# Substitutions in a nanobody against phosphocarrier protein HPr

The target was the phosphocarrier protein HPr from Bacillota: MKEVVYMIVNRLGIHARPAAEIAKIASKYDCDVNLLGNNKQANAKSLLMIMALGIKNGQEVTIAVNGPDEDKAIEALDVLISNNFYED

The starting nanobody, numbered sequentially along its chain, was: QVQLVESGGALVQPGGSLRLSCAASGFTNSIYTMRWYRQAPGKEREWVAAIIIGTGYTTYEDSVKGRFTISRDDARNTVYLQMNSLKPEDTAVYYCAARERLLDRGDRIYFGGMHWGQGTQVTVSS

Here is the predicted structure of the unmutated complex.
């Protein structure tokens, strides 16, 4: 199991479009993927659970991965998040 | 001081091949991944390929799968991008990038900044 911490810097935070991209990526890999933020936990394979976290610009999120593909999932998610979900 | 130096960009004909190199130096922490990005005129910078340094796992953007290969030389701390079957749409400035890992205490990873090279121009034209 590995955890990676991000500061969310895109203007609108983790709204529907970033949540959908996270869920799409997380669903490709043979591992559990969870997001932790605002004292809540979300299954990262569920767009609705991710949105329910309510993560805004300037807040931290922790991505916890556990499984055979954990490094692959971390890399794919880091590409997305380091590009601010391809948003301003 | 952290440096990433790309080389190998050139003008090539469609269908041609080209190998880009990226030499990394000056890192005080380990590198988690090395990546290639590209930026065509008037477009956003886009991810092309990555290699996870610890495992050697490689991944590719869909439009370059089967044509591009990322590899590394650990002895020289260098990564390569072998580009085959080049198309005019591959024309771009290609950037090497490195994701630094600041801390690895088993289960927790803290990423450092993303480090970028200055870019190397690839032009695919008849």
């Amino acid at each position: 199991m590995k955890e990676v911490v991000y500061m969310i810097v895109n203007r609108l935070g983790i709204h529907a479009r970033p949540a959908a991209e996270i869920a799409k990526i997380a669903s490709k890999y043979d591992c559990d993927v969870n997001l932790l933020g605002n004292n809540k936990q979300a299954n990262a394979k569920s767009l609705l659970m991710i949105m329910a976290l309510g993560i805004k610009n300037g807040q931290e999120v922790t991505i916890a991965v556990n499984g055979p593909d954990e490094d692959k999932a971390i890399e794919a998610l880091d590409v997305l998040i380091s590009n601010n979900f391809y948003e301003d | 001081q952290v440096q990433l130096v790309e080389s190998g960009g050139a003008l090539v004909q469609p269908g041609g091949s080209l190998r880009l190199s990226c030499a990394a130096s000056g890192f005080t922490n380990s590198i988690y991944t090395m990546r290639w990005y590209r930026q065509a005129p008037g477009k956003e910078r886009e991810w092309v390929a990555a290699i996870i340094i610890g495992t050697g796992y490689t991944t590719y953007e869909d439009s370059v799968k089967g044509r591009f290969t990322i590899s590394r030389d650990d002895a020289r701390n260098t990564v390569y991008l072998q580009m085959n079957s080049l198309k005019p749409e591959d024309t771009a400035v290609y950037y090497c990038a490195a994701r630094e890992r600041l801390l690895d205490r088993g289960d927790r990873i803290y990423f450092g900044g993303m480090h970028w090279g200055q870019g190397t121009q690839v032009t695919v034209s008849s």

All structures and binding outcomes described here were predicted by computation rather than measured.

## R35L and Y57E

The predicted effect of R35L with Y57E was to reduce binding greatly relative to the reference, meaning the best design so far, here the starting nanobody. In CDR1, R35 had formed salt bridges with target E75 and D78, which leucine cannot make. In CDR2, Y57 had rested against target K72. The variant could not be placed reliably on HPr, so the cost of losing the salt bridges remained an inference.

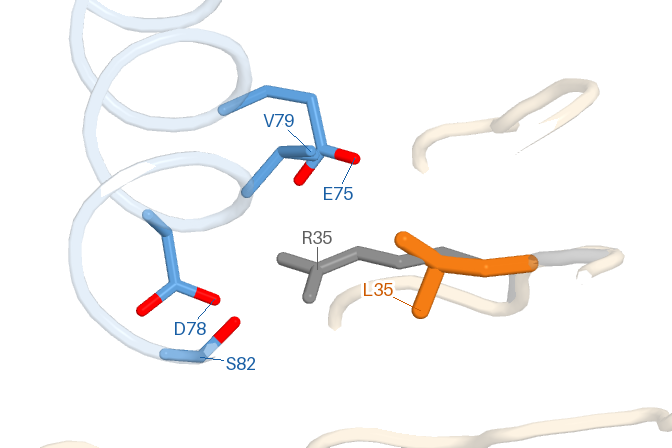
R35L laid onto the reference pose, with the old side chain gray, the new one orange, and target E75, D78, V79 and S82 blue. Only one of the repeated predictions is pictured each time, with dashes for its possible hydrogen bonds; a bond that most other predictions lack is treated as absent in the text.

## T55P and Y57K

Modeling suggested that, with T55P and Y57K, the binder lost much of its affinity. T55 had only grazed target D71, while Y57 had lain against target K72. No dependable complex emerged, but proline may have distorted CDR2, and the new lysine may have been repelled by the target's lysine.

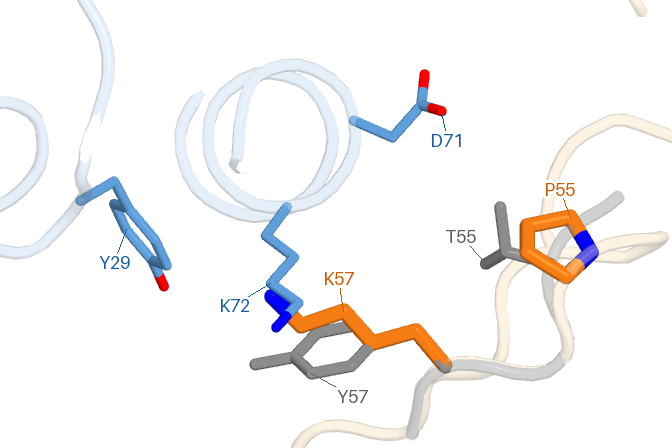
T55P and Y57K laid onto the reference pose, near target Y29, D71 and K72.

## R35K and I109F

The R35K/I109F variant probably bound far less strongly than the reference. Lysine kept the charge of R35 but lacked the broad guanidinium group that had engaged target E75 and D78 together. In CDR3, I109 had fitted against target K2 and V4, where a rigid ring might have been too bulky. With the variant's placement uncertain, either substitution could have been responsible.

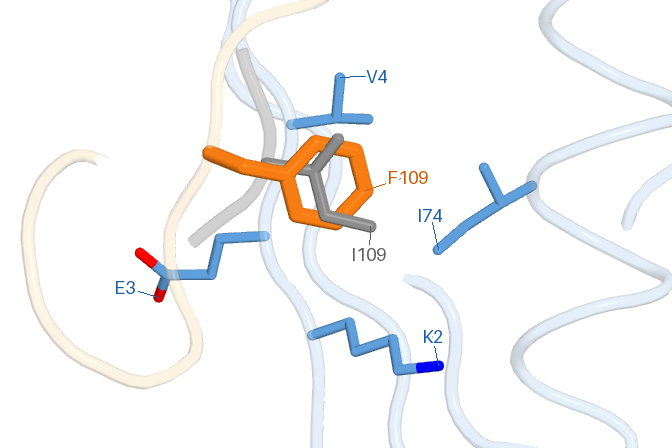
I109F beside target K2, E3, V4 and I74.

## Y57W and M114G

The binder bearing Y57W and M114G was predicted to stick to HPr much worse than the reference. Tryptophan enlarged the side chain next to target K72, while glycine removed one that had brushed target S82. Crowding in CDR2 or a more flexible CDR3 could have explained the loss, though there was no trustworthy structure to check.

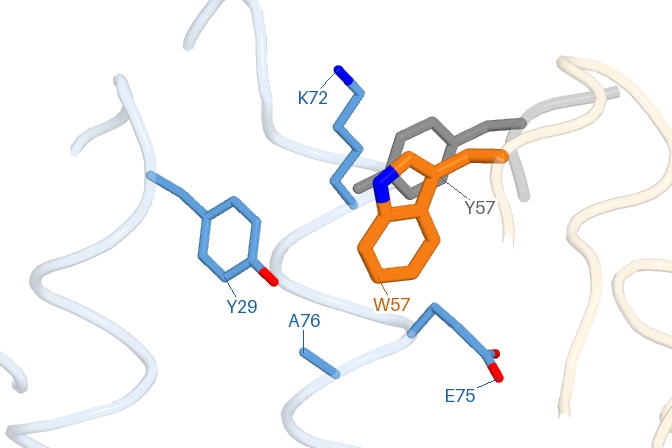
Y57W near target Y29, K72, E75 and A76.

## R35Y and T55R

When R35Y with T55R was assessed, its computed binding was far weaker than that of the reference. Tyrosine can donate a hydrogen bond but could not replace the charge that R35 had offered target E75 and D78. An arginine at binder position 55, near target D71, evidently did not rescue the variant, whose binding mode was unresolved.

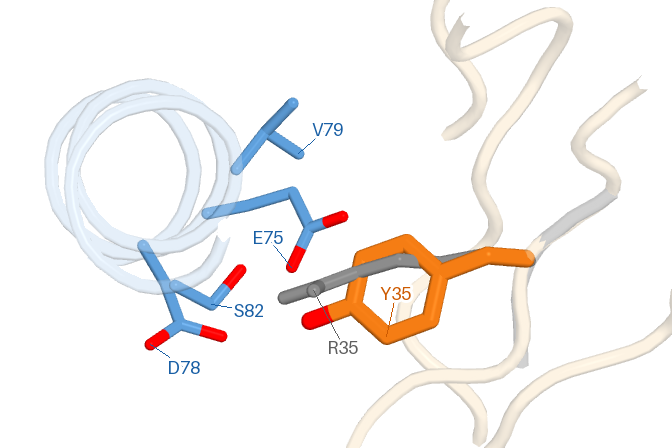
R35Y laid onto the reference pose, with target E75, D78, V79 and S82.

## Y32H and I52N

What Y32H and I52N did to predicted binding was to reduce it sharply. Y32 had hydrogen-bonded to target D71 and leaned on target I74, and I52 had lain across target D71 and E75. The new contacts could not be established. Histidine may have been too short, or asparagine too polar, since even acidic residues have carbon atoms against which isoleucine can sit.

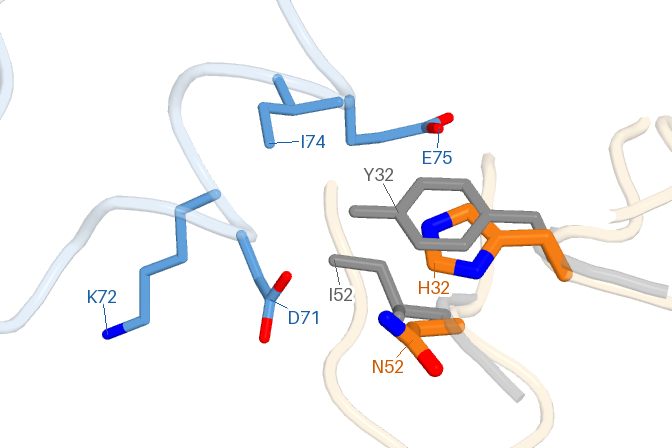
Y32H and I52N laid onto the reference pose, near target D71, K72, I74 and E75.

## G106D and F111R

Modeling indicated that G106D with F111R cost the binder a great deal of affinity. G106 had scarcely reached target K2, whereas F111 had nestled among target V4, Y6, I74 and D78. No clear pose was found. Putting a charged arginine into that mostly hydrophobic patch was a plausible cause, although losing glycine's backbone freedom may also have mattered.

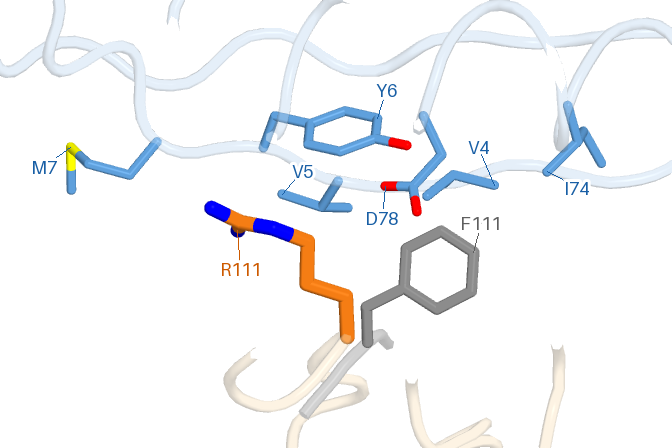
F111R laid onto the reference pose, with target residues including V4, Y6, I74 and D78.

## N29F and Y57S

The N29F/Y57S variant probably bound far more strongly, and it became the reference. Binder position 29 had no consistent target contact before or after, and S57 only skimmed target D71 and K72.

The larger changes lay elsewhere. Binder D62 gained a salt bridge with target K28, and binder R101 gained bridges with target D71 and E75. Binder Y32 let go of target D71 and I74, and binder A50 of target E75. The small serine may have allowed the nanobody to settle differently, or F29 may have reshaped CDR1; their effects were not separated.

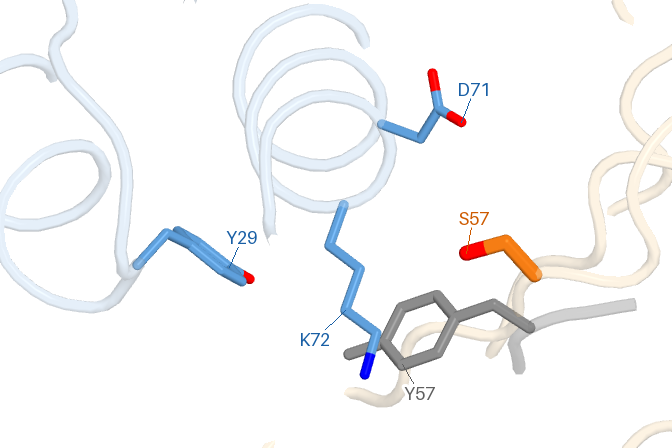
Y57S beside target Y29, D71 and K72.

## T33S and F111L

The binder carrying T33S and F111L was expected to hold HPr much less well than the new reference. S33 kept the hydrogen bond to target E75 but lacked threonine's packing against it. L111 still met target V4 and D78 but no longer reached Y6 or I74. Binder R101 also lost its salt bridges. Both smaller side chains seemed to loosen the fit, despite renewed contacts from binder Y32 and A50.

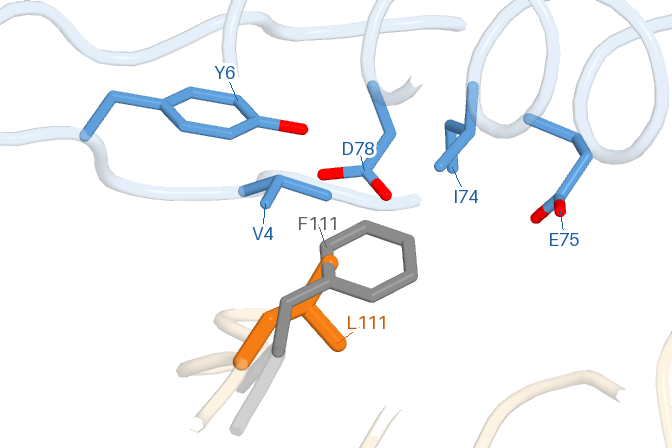
F111L among target V4, Y6, I74, E75 and D78.

## R99K and D107R

Assessed against the reference, the R99K/D107R variant bound more strongly in the prediction, and both substitutions were carried forward. K99 preserved the salt bridge with target D78 and added a hydrogen bond to target S82. R107 kept the backbone hydrogen bond to target E3, while its side chain now lay against that glutamate and formed a salt bridge with it. Reversing the charge beside an acid was a likely benefit, though K99 may have shared the credit.

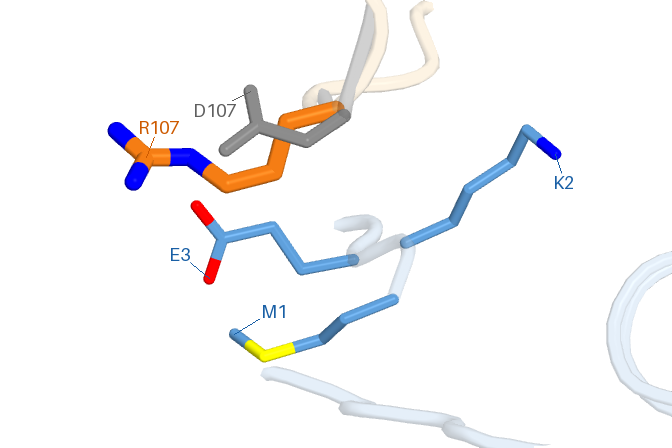
D107R beside target M1, K2 and E3.

## R107D and F111L

The computed effect of R107D with F111L was a large drop in binding from the updated reference. Aspartate returned a negative charge to the position that had paired with target E3, and leucine removed the ring that had covered target V4, I74 and D78. Both changes plausibly hurt, but the modeled complex was too uncertain to show how.

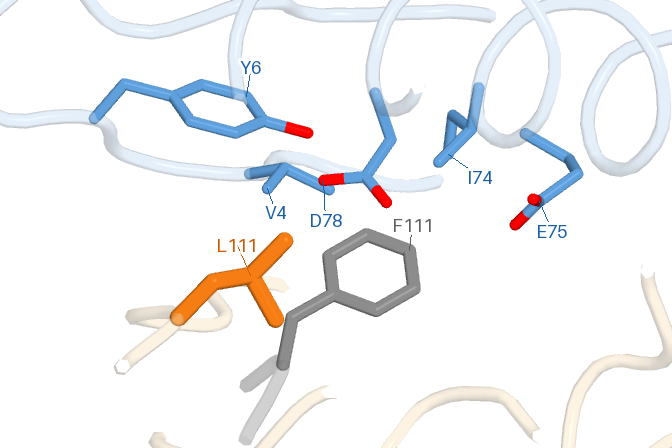
F111L with target V4, Y6, I74, E75 and D78.

## K99I and R107S

Modeling suggested that, upon K99I and R107S, affinity fell steeply. Isoleucine could reproduce neither the salt bridge from K99 to target D78 nor the hydrogen bond to target S82. Serine lacked the charge with which R107 had engaged target E3. The variant found no convincing position, perhaps because CDR3 had lost attraction to both the target's helix and its strand.

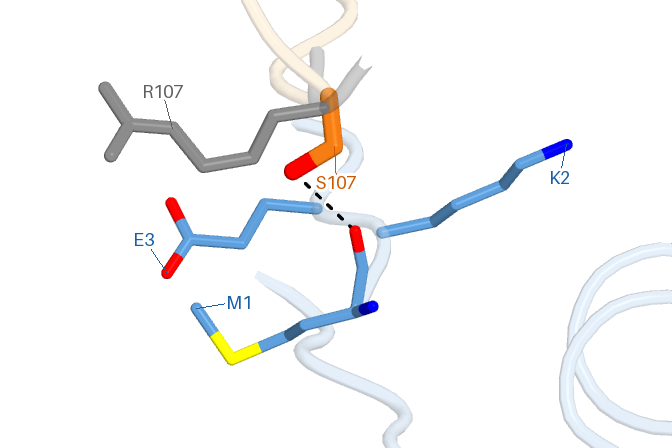
R107S near target M1, K2 and E3.

## T33V and R107D

The T33V/R107D variant probably bound much more weakly than the reference. Valine resembles threonine in shape but has no hydroxyl, the likely source of T33's hydrogen bond to target E75. D107 again set an acid near target E3. Without a reliable pose or a test of T33V alone, the value of that hydroxyl remained uncertain.

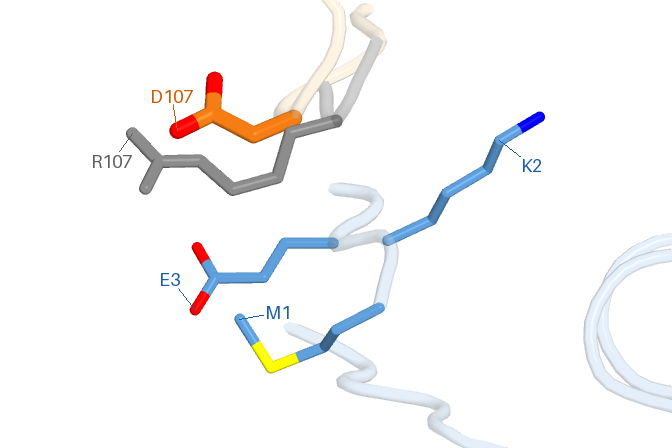
R107D next to target M1, K2 and E3.

## R35P and F111Y

The binder bearing R35P and F111Y was predicted to stick far worse than the reference. Proline removed the charge facing target E75 and D78 and may have disturbed the nanobody's backbone. Tyrosine added a hydroxyl near target V4 and I74, where burying a polar group could be costly. The variant's own contacts were undetermined.

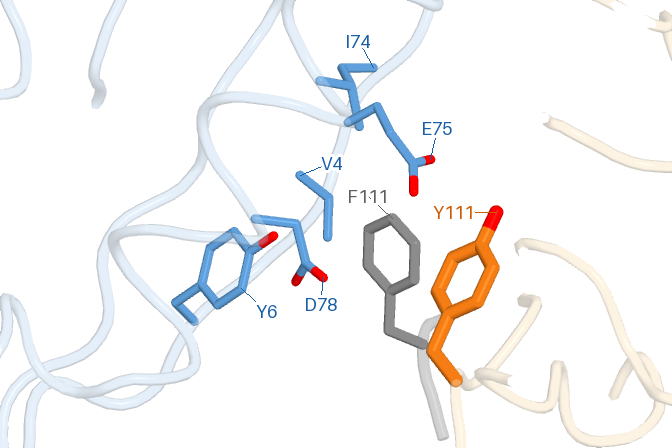
F111Y laid onto the reference pose, among target V4, Y6, I74, E75 and D78.

## R105P and G113P

On assessment, the R105P/G113P variant had stronger computed binding and became the reference. Neither CDR3 position contacted HPr consistently, before or after. Nearby, binder R107 shifted its packing from target E3 to M1, and binder R108 came to rest on target V5. Proline restricts the backbone, so one or both substitutions may have steadied the loop in a suitable shape; the contacts alone did not explain the gain.

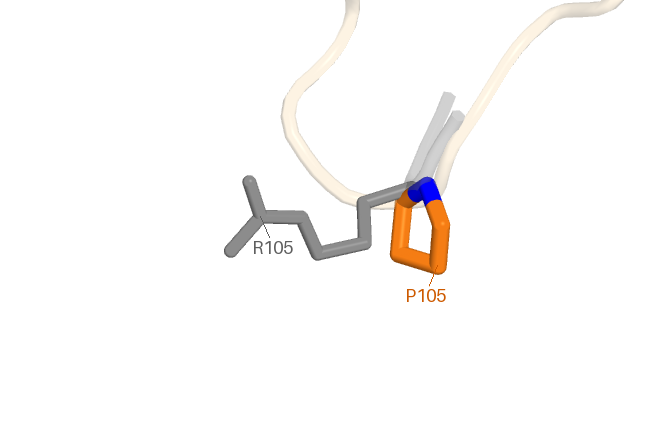
R105P, with no target residue close enough to be drawn.

## T58W and F111M

What T58W with F111M did to modeled binding was to weaken it greatly. Like the threonine before it, W58 made only glancing contact with target K72, although neighboring binder T59 rearranged its contacts. M111 stayed against target D78 but lost target V4 and I74. This suggested that flexible methionine filled the hydrophobic patch less well than a flat ring, though a cost from W58 could not be excluded.

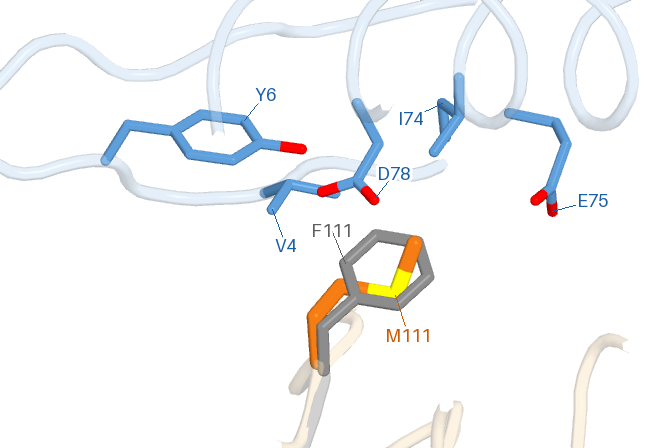
F111M beside target V4, Y6, I74, E75 and D78.

## A50Y and I109R

Modeling pointed to a large loss of affinity upon A50Y and I109R. A50 had sat just within reach of target E75, possibly leaving too little room for tyrosine. I109 had fitted against target K2, V4 and I74, so arginine would have met a like charge and hydrophobic side chains. No credible complex was available to confirm either explanation.

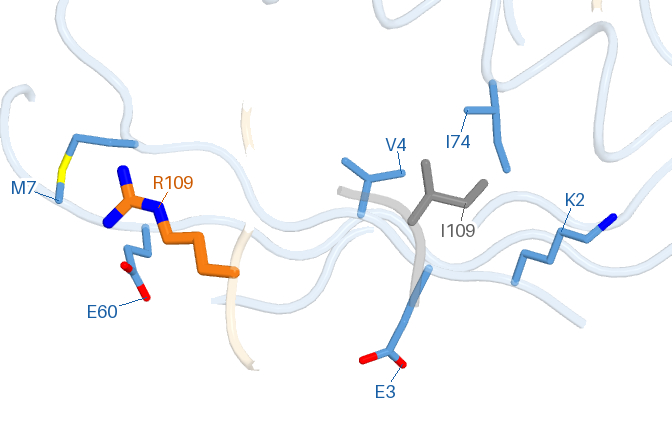
I109R laid onto the reference pose, with target residues including K2, E3, V4 and I74.

## I52H and F111E

The I52H/F111E variant probably bound far less strongly than the reference, which was retained. Histidine put a polar ring where I52 had rested on target D71 and E75. Glutamate put a negative charge beside target D78 and the nonpolar V4 and I74. Repulsion and lost packing were reasonable explanations, although the variant's orientation on HPr was unclear.

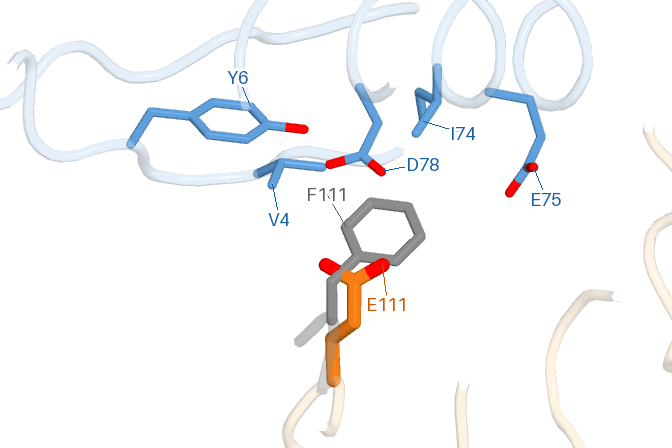
F111E laid onto the reference pose, near target V4, Y6, I74, E75 and D78.

## The final design and what HPr favored

The best design carried N29F, Y57S, R99K, R105P, D107R and G113P, and was predicted to bind far better than the starting nanobody.

Its sequence was: QVQLVESGGALVQPGGSLRLSCAASGFTFSIYTMRWYRQAPGKEREWVAAIIIGTGSTTYEDSVKGRFTISRDDARNTVYLQMNSLKPEDTAVYYCAAKERLLDPGRRIYFGPMHWGQGTQVTVSS

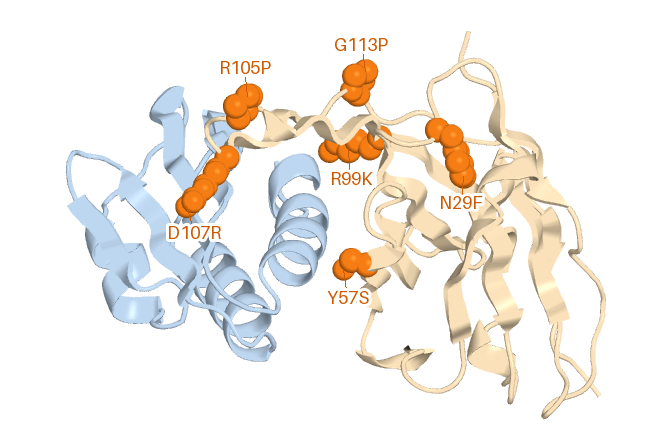
The final complex, with HPr pale blue, the nanobody pale orange, and side chains that differ from the start as orange spheres.

The predictions favored positive charges facing HPr's acidic helix. In the confidently modeled final complex, binder R35 paired with target E75 and D78, binder K99 with target D78, and binder R101 with target D71. Around them, binder T33 hydrogen-bonded to target E75, hydrophobic binder I52 and W47 lay against the helix, and acidic binder D62 paired with target K28.

Along the target's first strand, the favored binder had arginines at 107 and 108, backbone hydrogen bonds from 107 and 109 to target E3, and hydrophobic I109 and F111 covering target V4 and I74. A small serine at binder position 57 together with F29, and prolines at 105 and 113, were favored as pairs despite little direct contact.

The predictions argued against removing the binder's positive charges at 35, 99 and 107, putting charge into the hydrophobic patch, or adding bulk at binder positions 50 and 57. Every variant that replaced binder R35 or F111 fared much worse, even with a similar side chain. Because substitutions always came in pairs, those repeated results offered the firmest guidance: keep arginine at 35 and phenylalanine at 111.